# Reviewing a minibinder for a DUF3304 protein

The target was a DUF3304 domain-containing protein from the Telluria group, possibly a single domain of it: MAMKRIHEVWLRWCLFVVVGLSLTACEPEITHIELCGLNYTSNHIGFFVNGAAGADITPHAGGGGFVCCVGLPKRWRKGLQVTVRWRDDEQHPDVWKEKIVEVPRYEPSDIGFFAVHFYPDDSIKVLVTTKMAGYPGYPYPRPPKE

The starting design was a 74-residue minibinder: MSQERKWEIMDRILALRKKMRKEGAPQSFFDFKDELLKVMDDEDLSDEEIEKKLKEILEKYSQYEKYYNEIFKQ

Co-folded model of the target and the binder:
């Protein structure tokens, strides 16, 4: 009698926990897209976004060298962030930098690939886009030649 | 070739890459597309140099001639 009651209470409690977790842990649907970088610095850059490796980028170059893949929600939400880790992979290969970067709003039609822009002051800008840098309306310039 | 034409070609390459990634195309397909993008995005190439490099890429990746023709269709 007592052991059956304890079992039933635990089963009911487990069911409430599972239902409660499902209701509070509704995760967005994830898409996996290719990743590239644009390098505005004089350094060779190796990088990761949320643990996904990008292709290394020579100085003052980029916009190609797509690598699969980084996971992003199919629908953008306020406060969406990624962690970018990068290094000068020639001069200081053992020194990693890291920033948490806000992802600008994107619509489903913008979902092509994930572009990471690396600047000399260690600022990082990211974009979900279907366009190469230099296309009219792209929010950042092409990396200038040096 | 005009800059507008170059952007159109790059748009086609990028759209096809997305599709082929979902379908599980081999790595050689993505290498082919990356080489095409590098040529189209290079601001320093003359039209003659572009044509020469595109021919070299197509010879290297002749198995992808159907996709090359779709990308460069007028």
């Amino acid at each position: 009698m007592a052991m059956k009651r304890i079992h039933e209470v635990w089963l009911r409690w487990c069911l409430f926990v599972v239902v409660g977790l499902s209701l509070t842990a509704c995760e967005p649907e994830i898409t996996h897209i290719e990743l590239c970088g644009l390098n505005y610095t004089s350094n060779h850059i190796g990088f990761f976004v949320n643990g996904a490796a990008g292709a290394d980028i020579t100085p003052h170059a980029g916009g190609g060298g797509f690598v699969c893949c980084v996971g992003l929600p199919k629908r953008w939400r306020k406060g969406l962030q990624v962690t970018v880790r990068w290094r000068d992979d020639e001069q200081h290969p053992d020194v990693w930098k890291e920033k948490i970067v806000e992802v600008p709003r994107y619509e489903p039609s913008d979902i092509g690939f994930f572009a990471v822009h690396f600047y000399p002051d260690d600022s990082i800008k990211v974009l979900v886009t279907t366009k190469m840098a230099g296309y009219p309306g792209y929010p950042y310039p092409r990396p200038p030649k040096e | 070739m005009s800059q507008e034409r170059k952007w159109e070609i790059m748009d086609r390459i990028l759209a096809l890459r997305k599709k082929m990634r979902k379908e599980g195309a081999p790595q050689s397909f993505f290498d082919f597309k990356d080489e095409l993008l590098k040529v189209m995005d290079d601001e320093d190439l003359s039209d003659e140099e572009i044509e020469k490099k595109l021919k070299e890429i197509l010879e290297k990746y002749s198995q992808y001639e159907k996709y090359y023709n779709e990308i460069f269709k007028q």

The site consisted mostly of target loops, offering hydrophobic side chains (F66, M132 and the strand residue F113) alongside charged ones (E34, K131, R142 and K145). The binder met it with helix 1, helix 2 and the following loop. All structures and binding outcomes described here were computed, and none was measured.

## Design 1: D to V at position 34, D to E at position 41

These helix 2 edits ranked far worse than the start. Binder D34 had only grazed target G65 and F66, whereas D41 had rested against target M132 and held R142 through a salt bridge and a backbone hydrogen bond. The edited binder could not be placed reliably, leaving the cause unclear.

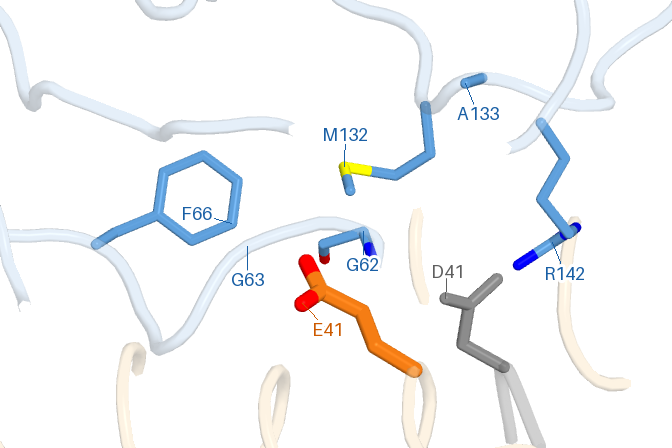
D to E at position 41 near target F66, M132 and R142, with the old side chain gray, the new one orange and target residues blue. Here and below, any dashes link polar atoms that lie close in one sampled model; the text goes by what most predictions agree on, which may be fewer bonds.

## Design 2: W to T at position 7

With this helix 1 edit, the binder was predicted to bind much more weakly than the start. W7 had lain across target G134, Y135 and P136, and no trustworthy complex emerged without it. Threonine was probably too small to replace a broad ring against that loop.

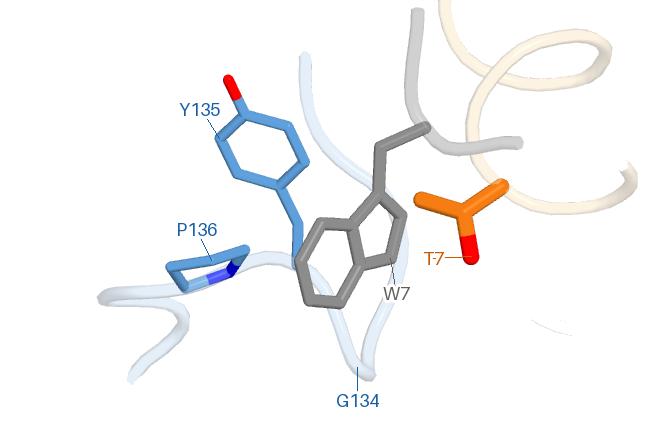
W to T at position 7 beside target G134, Y135 and P136.

## Design 3: K to L at position 33

This helix 2 edit came out far ahead in the prediction and gave a new best design so far. Neither side chain made lasting contact with the target. Elsewhere, binder L37 gained contact with target M132 while binder M10 loosened from it. The benefit was presumably indirect, perhaps through better packing between the binder's helices.

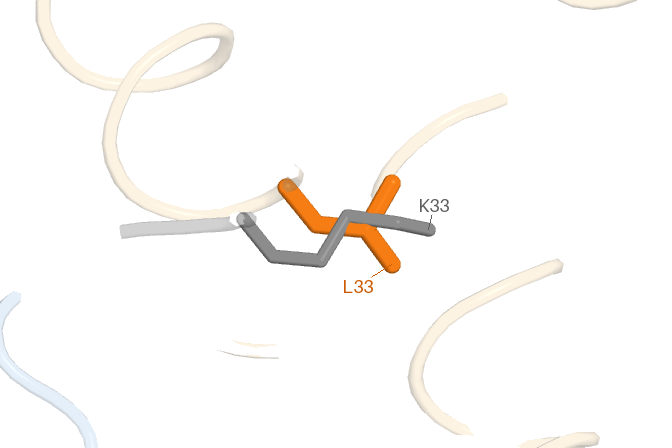
K to L at position 33, with no target residue near enough to draw.

## Design 4: L to A at position 37

Shortening this helix 2 residue ranked far worse than design 3. L37 had touched target F66 and M132, but alanine reached neither. Binder D41 also lost target M132, and binder W7 lost target G134. The hydrophobic patch seemed to need more than a methyl group here.

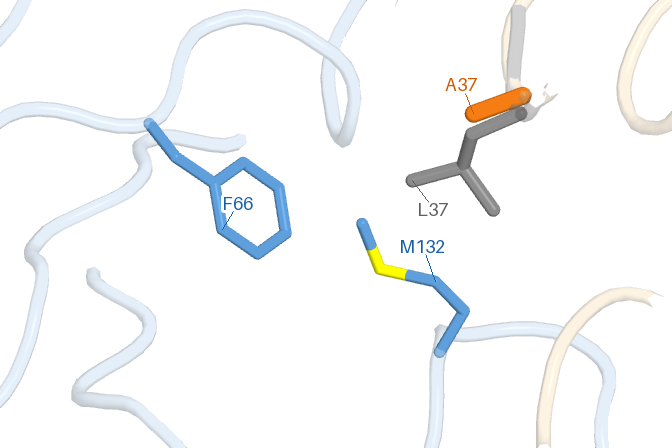
L to A at position 37 next to target F66 and M132.

## Design 5: W to F at position 7, E to L at position 43

The pair was expected to make a weaker binder than design 3. F7 kept tryptophan's contacts with target G134, Y135 and P136. In the binder's loop, L43 still touched target R142 but could not form glutamate's salt bridge. The smaller ring, the missing charge or both may have been responsible.

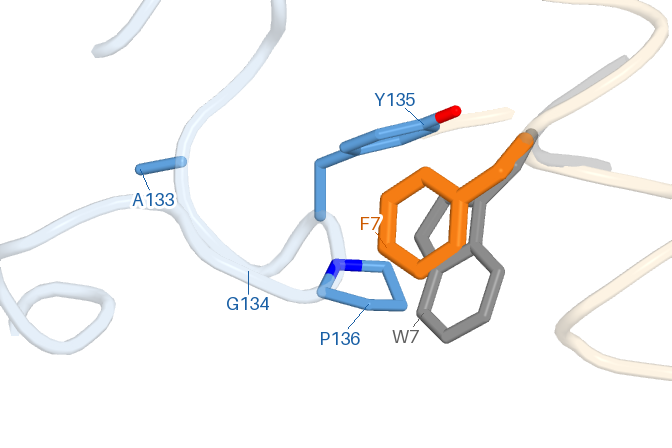
W to F at position 7 alongside target G134, Y135 and P136.

## Design 6: R to F at position 17

By the model, this helix 1 variant was less likely to bind than design 3. R17 had paired with target E34 and leaned on F66. Phenylalanine touched both but gave up the salt bridge, a loss that new contacts from binder R21 and D34 apparently did not repay.

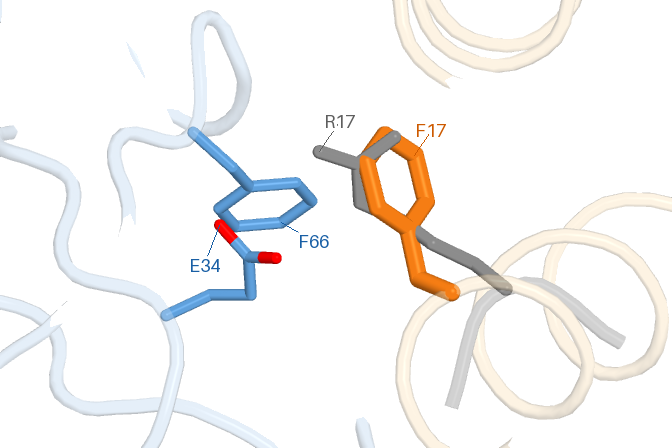
R to F at position 17 with target E34 and F66.

## Design 7: M to F at position 10, D to E at position 11

These helix 1 edits fell far behind design 3 in the prediction. Where M10 had only brushed target M132, F10 reached target F113, K131 and M132. E11 preserved the salt bridge to target K131. Binder L37 lost its contact with target M132, so the larger side chains may have disturbed the fit, though neither edit was isolated.

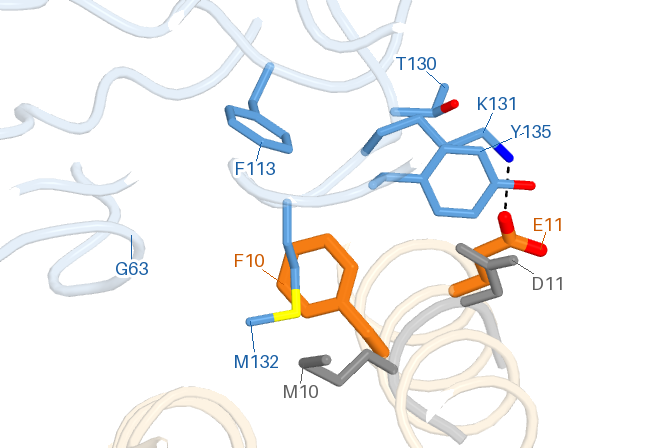
M to F at position 10 and D to E at position 11 near target F113, K131 and M132.

## Design 8: L to A at position 14, D to I at 34, D to E at 41, E to Y at 43

The combination ranked far worse than design 3 and yielded no dependable binding geometry. L14, in helix 1, had spanned target F66, F113 and M132, while binder D41 and E43 had paired with target R142. Losing hydrophobic bulk and a charge pair together was plausibly costly, but the individual effects could not be separated.

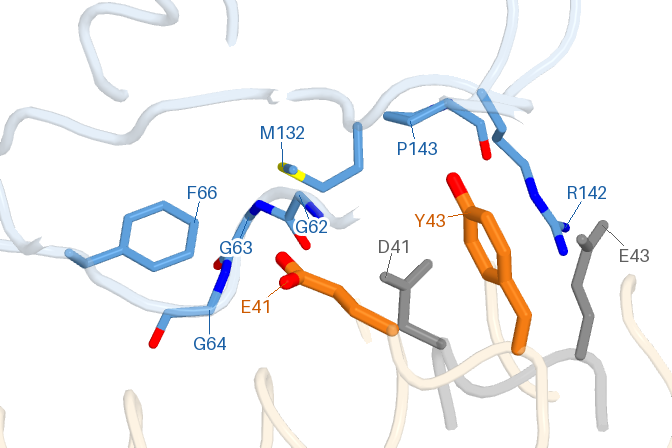
D to E at position 41 and E to Y at position 43 near target M132, R142 and P143.

## Design 9: W to K at position 7, K to M at 18, L to M at 37, D to W at 41

Predicted binding was much weaker than for design 3. K7 made a backbone hydrogen bond with target Y135 but no longer covered G134 or P136. M18 traded a hydrogen bond to the backbone of target I111 for contact with G112 and F113, and M37 kept target F66 but lost M132. The salt bridges from binder positions 41 and 11 to target R142 and K131 both disappeared. The new contacts apparently could not offset these losses.

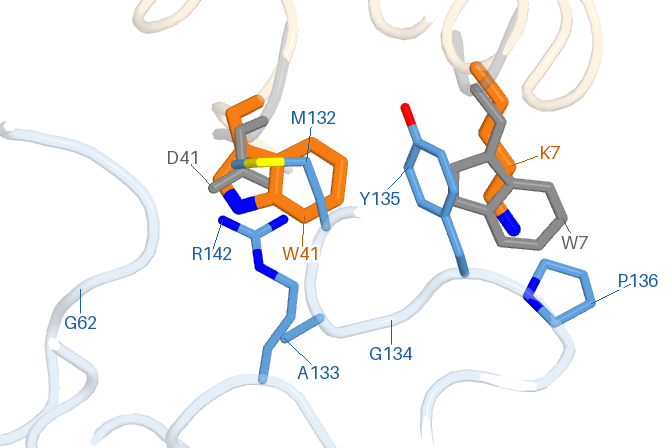
W to K at position 7 and D to W at position 41 with target M132, Y135 and R142.

## Design 10: R to W at position 17

Tryptophan here ranked far worse than the arginine of design 3. It stayed against target F66 and replaced the salt bridge to target E34 with a hydrogen bond. Taken with design 6, this suggested that a rigid ring suited the position poorly.

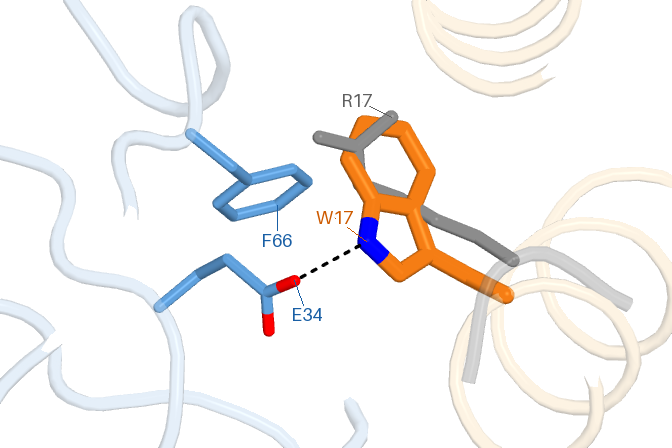
R to W at position 17 beside target E34 and F66.

## Design 11: R to M at position 17, D to N at position 34

This pair was predicted to bind more tightly than design 3, and both edits were carried forward. M17 lost the salt bridge but lay against target E34 and F66. Binder D34 had scarcely reached target F66, whereas N34 settled against target G65 and F66 and hydrogen-bonded to the F66 backbone. Binder R21 also gained target C68. Asparagine can donate hydrogen bonds that aspartate cannot, and methionine retains much of arginine's flexibility, so either edit could have contributed.

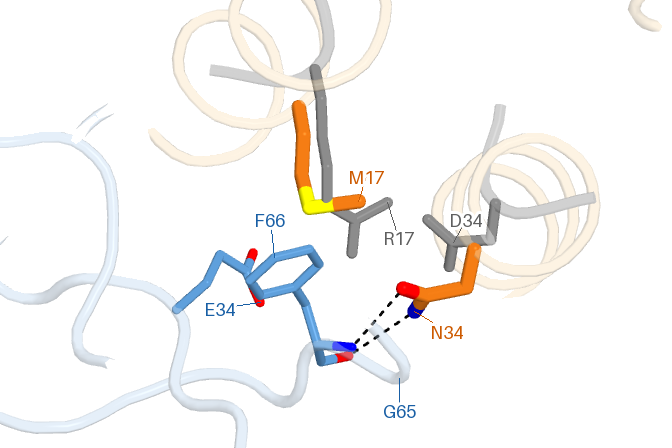
R to M at position 17 and D to N at position 34 with target E34, G65 and F66.

## Design 12: M to F at position 10, L to F at 14, R to M at 21, D to A at 41

The model rated this design far less likely to bind than design 11 and could not position it with confidence. M10 and L14 had shared target M132, R21 had paired with target E34, and D41 with target R142. Crowding from the new rings and the removal of those charges were both possible causes.

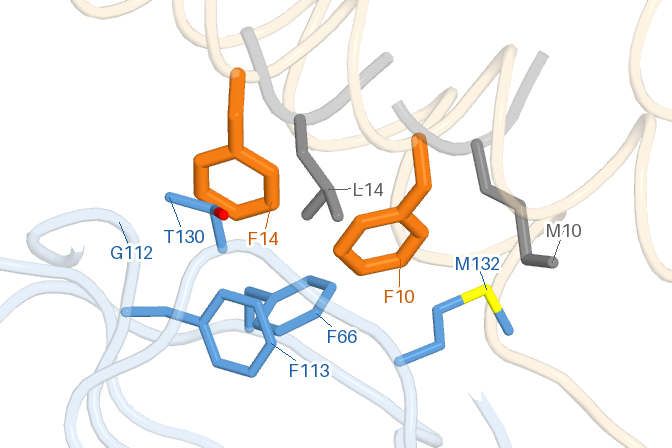
M to F at position 10 and L to F at position 14 near target F66, F113 and M132.

## Design 13: M to I at position 10, L to Y at position 37

These edits came out far behind design 11 in the prediction. I10 lost methionine's contact with target M132, while Y37 remained on target F66. Binder L14 and D41 also lost target M132, and binder N34 lost target G65. Such scattered losses suggested that the new shapes had unsettled both helices.

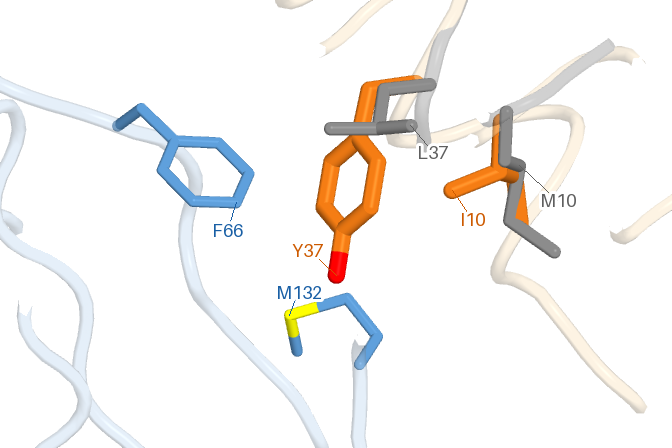
M to I at position 10 and L to Y at position 37 beside target F66 and M132.

## Design 14: M to F at position 10, L to V at position 37

The pair ranked about level with design 11, which remained the best design so far. F10 kept the contact with target M132, and V37 touched that residue as well as target F66. Phenylalanine was therefore tolerable at position 10 in this setting, perhaps because the smaller valine left it room.

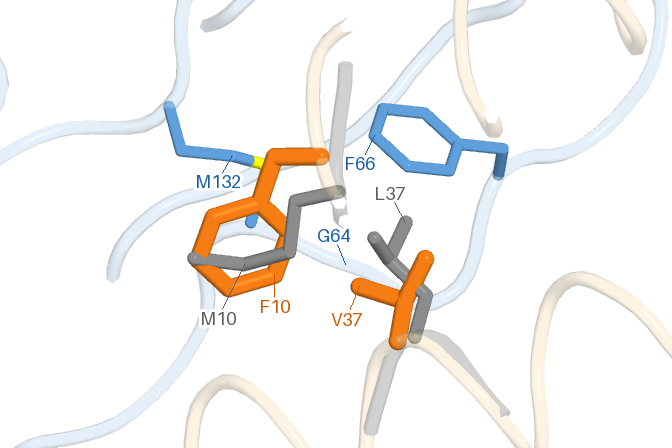
M to F at position 10 and L to V at position 37 with target G64, F66 and M132.

## Design 15: M to L at position 10, L to I at 37, K to A at 38, E to P at 43

This design was expected to be a stronger binder than design 11 and became the best design so far. L10 maintained the contact with target M132, as I37 did with target F66. Position 38, in helix 2, had no persistent target contact before or after. P43 still touched target R142, without the salt bridge. The contacts did not explain the gain, although alanine favors helices and proline can stiffen a loop.

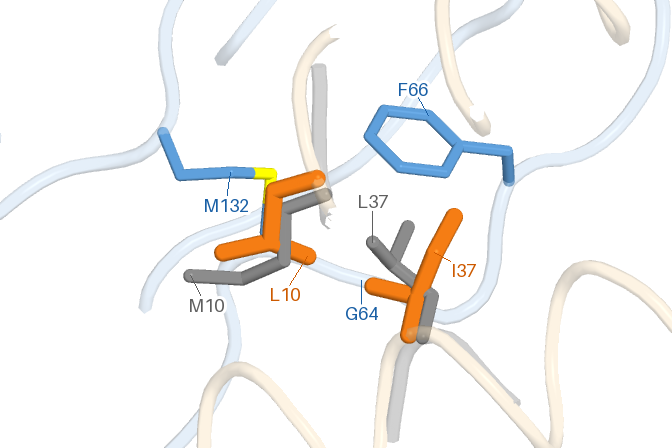
M to L at position 10 and L to I at position 37 near target G64, F66 and M132.

## Design 16: M to V at position 17

The valine variant was predicted to bind more weakly than design 15. It kept target E34 but lost F66, and binder R21 lost contact with target C69. A short, branched side chain probably could not span the surface that methionine had covered.

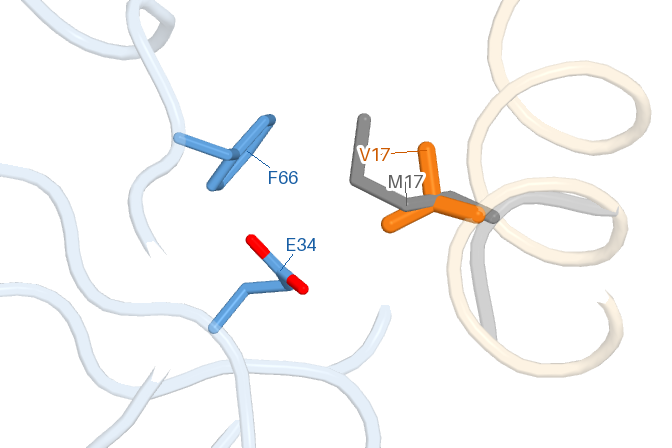
M to V at position 17 next to target E34 and F66.

## Design 17: L to V at position 10, L to N at position 14

Together these edits ranked far worse than design 15. V10 still met target M132, but N14 only skimmed the patch of target F66, F113 and M132 that leucine had covered. A polar amide on this hydrophobic surface was the likelier problem, though it was not tested alone.

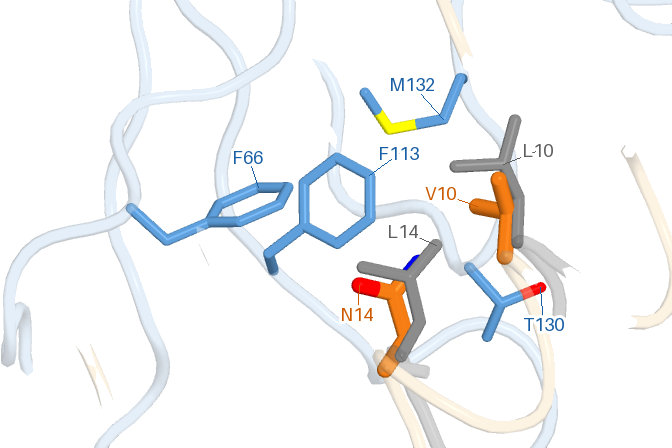
L to V at position 10 and L to N at position 14 with target F66, F113, T130 and M132.

## Design 18: L to M at position 10, D to E at position 41

The prediction put this pair behind design 15. M10 stayed on target M132, and E41 reproduced aspartate's interactions with target M132 and R142. Binder P43, however, lost target R142. The longer acid may have shifted that arginine, but the return to methionine could also have mattered.

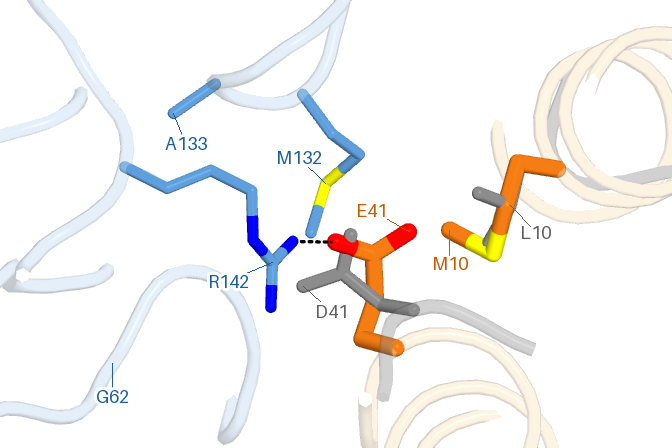
L to M at position 10 and D to E at position 41 near target M132, A133 and R142.

## The final design

Design 15 was the best overall, ranking far better than the start with a confidently predicted interface. It carried L33 from design 3, M17 and N34 from design 11, and its own L10, I37, A38 and P43.

Its sequence was: MSQERKWEILDRILALMKKMRKEGAPQSFFDFLNELIAVMDDPDLSDEEIEKKLKEILEKYSQYEKYYNEIFKQ

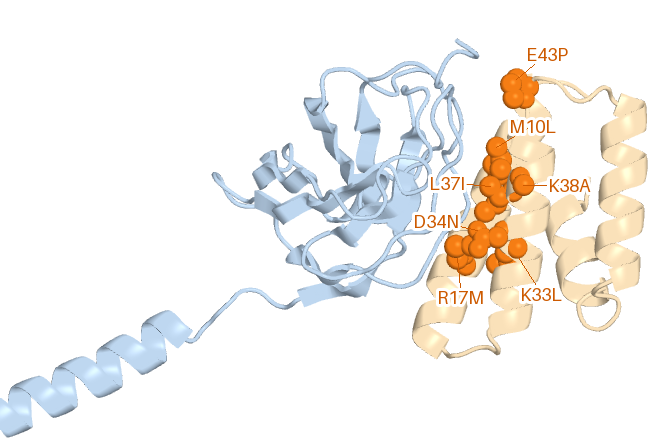
The final complex, with the target pale blue, the binder pale orange and side chains that differ from the start as orange spheres.

## What this target wants from a binder

The predictions favored medium-sized hydrophobic side chains over target F66, F113 and M132, supplied by binder L10, L14 and I37. Leucine and valine also served at position 37, but alanine was very costly. Every replacement of L14 ranked far worse, always alongside other edits. Away from direct contact, leucine at position 33 was much preferred to lysine.

Around that patch, the predictions favored a large aromatic at binder position 7 against target Y135 and P136, and a long, flexible side chain at position 17 across target E34 and F66. Methionine there did well together with binder N34, which bonded to the target backbone.

The final polar contacts also joined binder D11, R21, D41 and D44 to target K131, E34, R142 and K145, respectively, and binder K18 to the backbone of target I111. None was tested alone, although every design that replaced D41 fell behind, even with glutamate. The clearest things to avoid, by the predictions, were threonine at position 7, alanine at position 37, and rings or valine at position 17.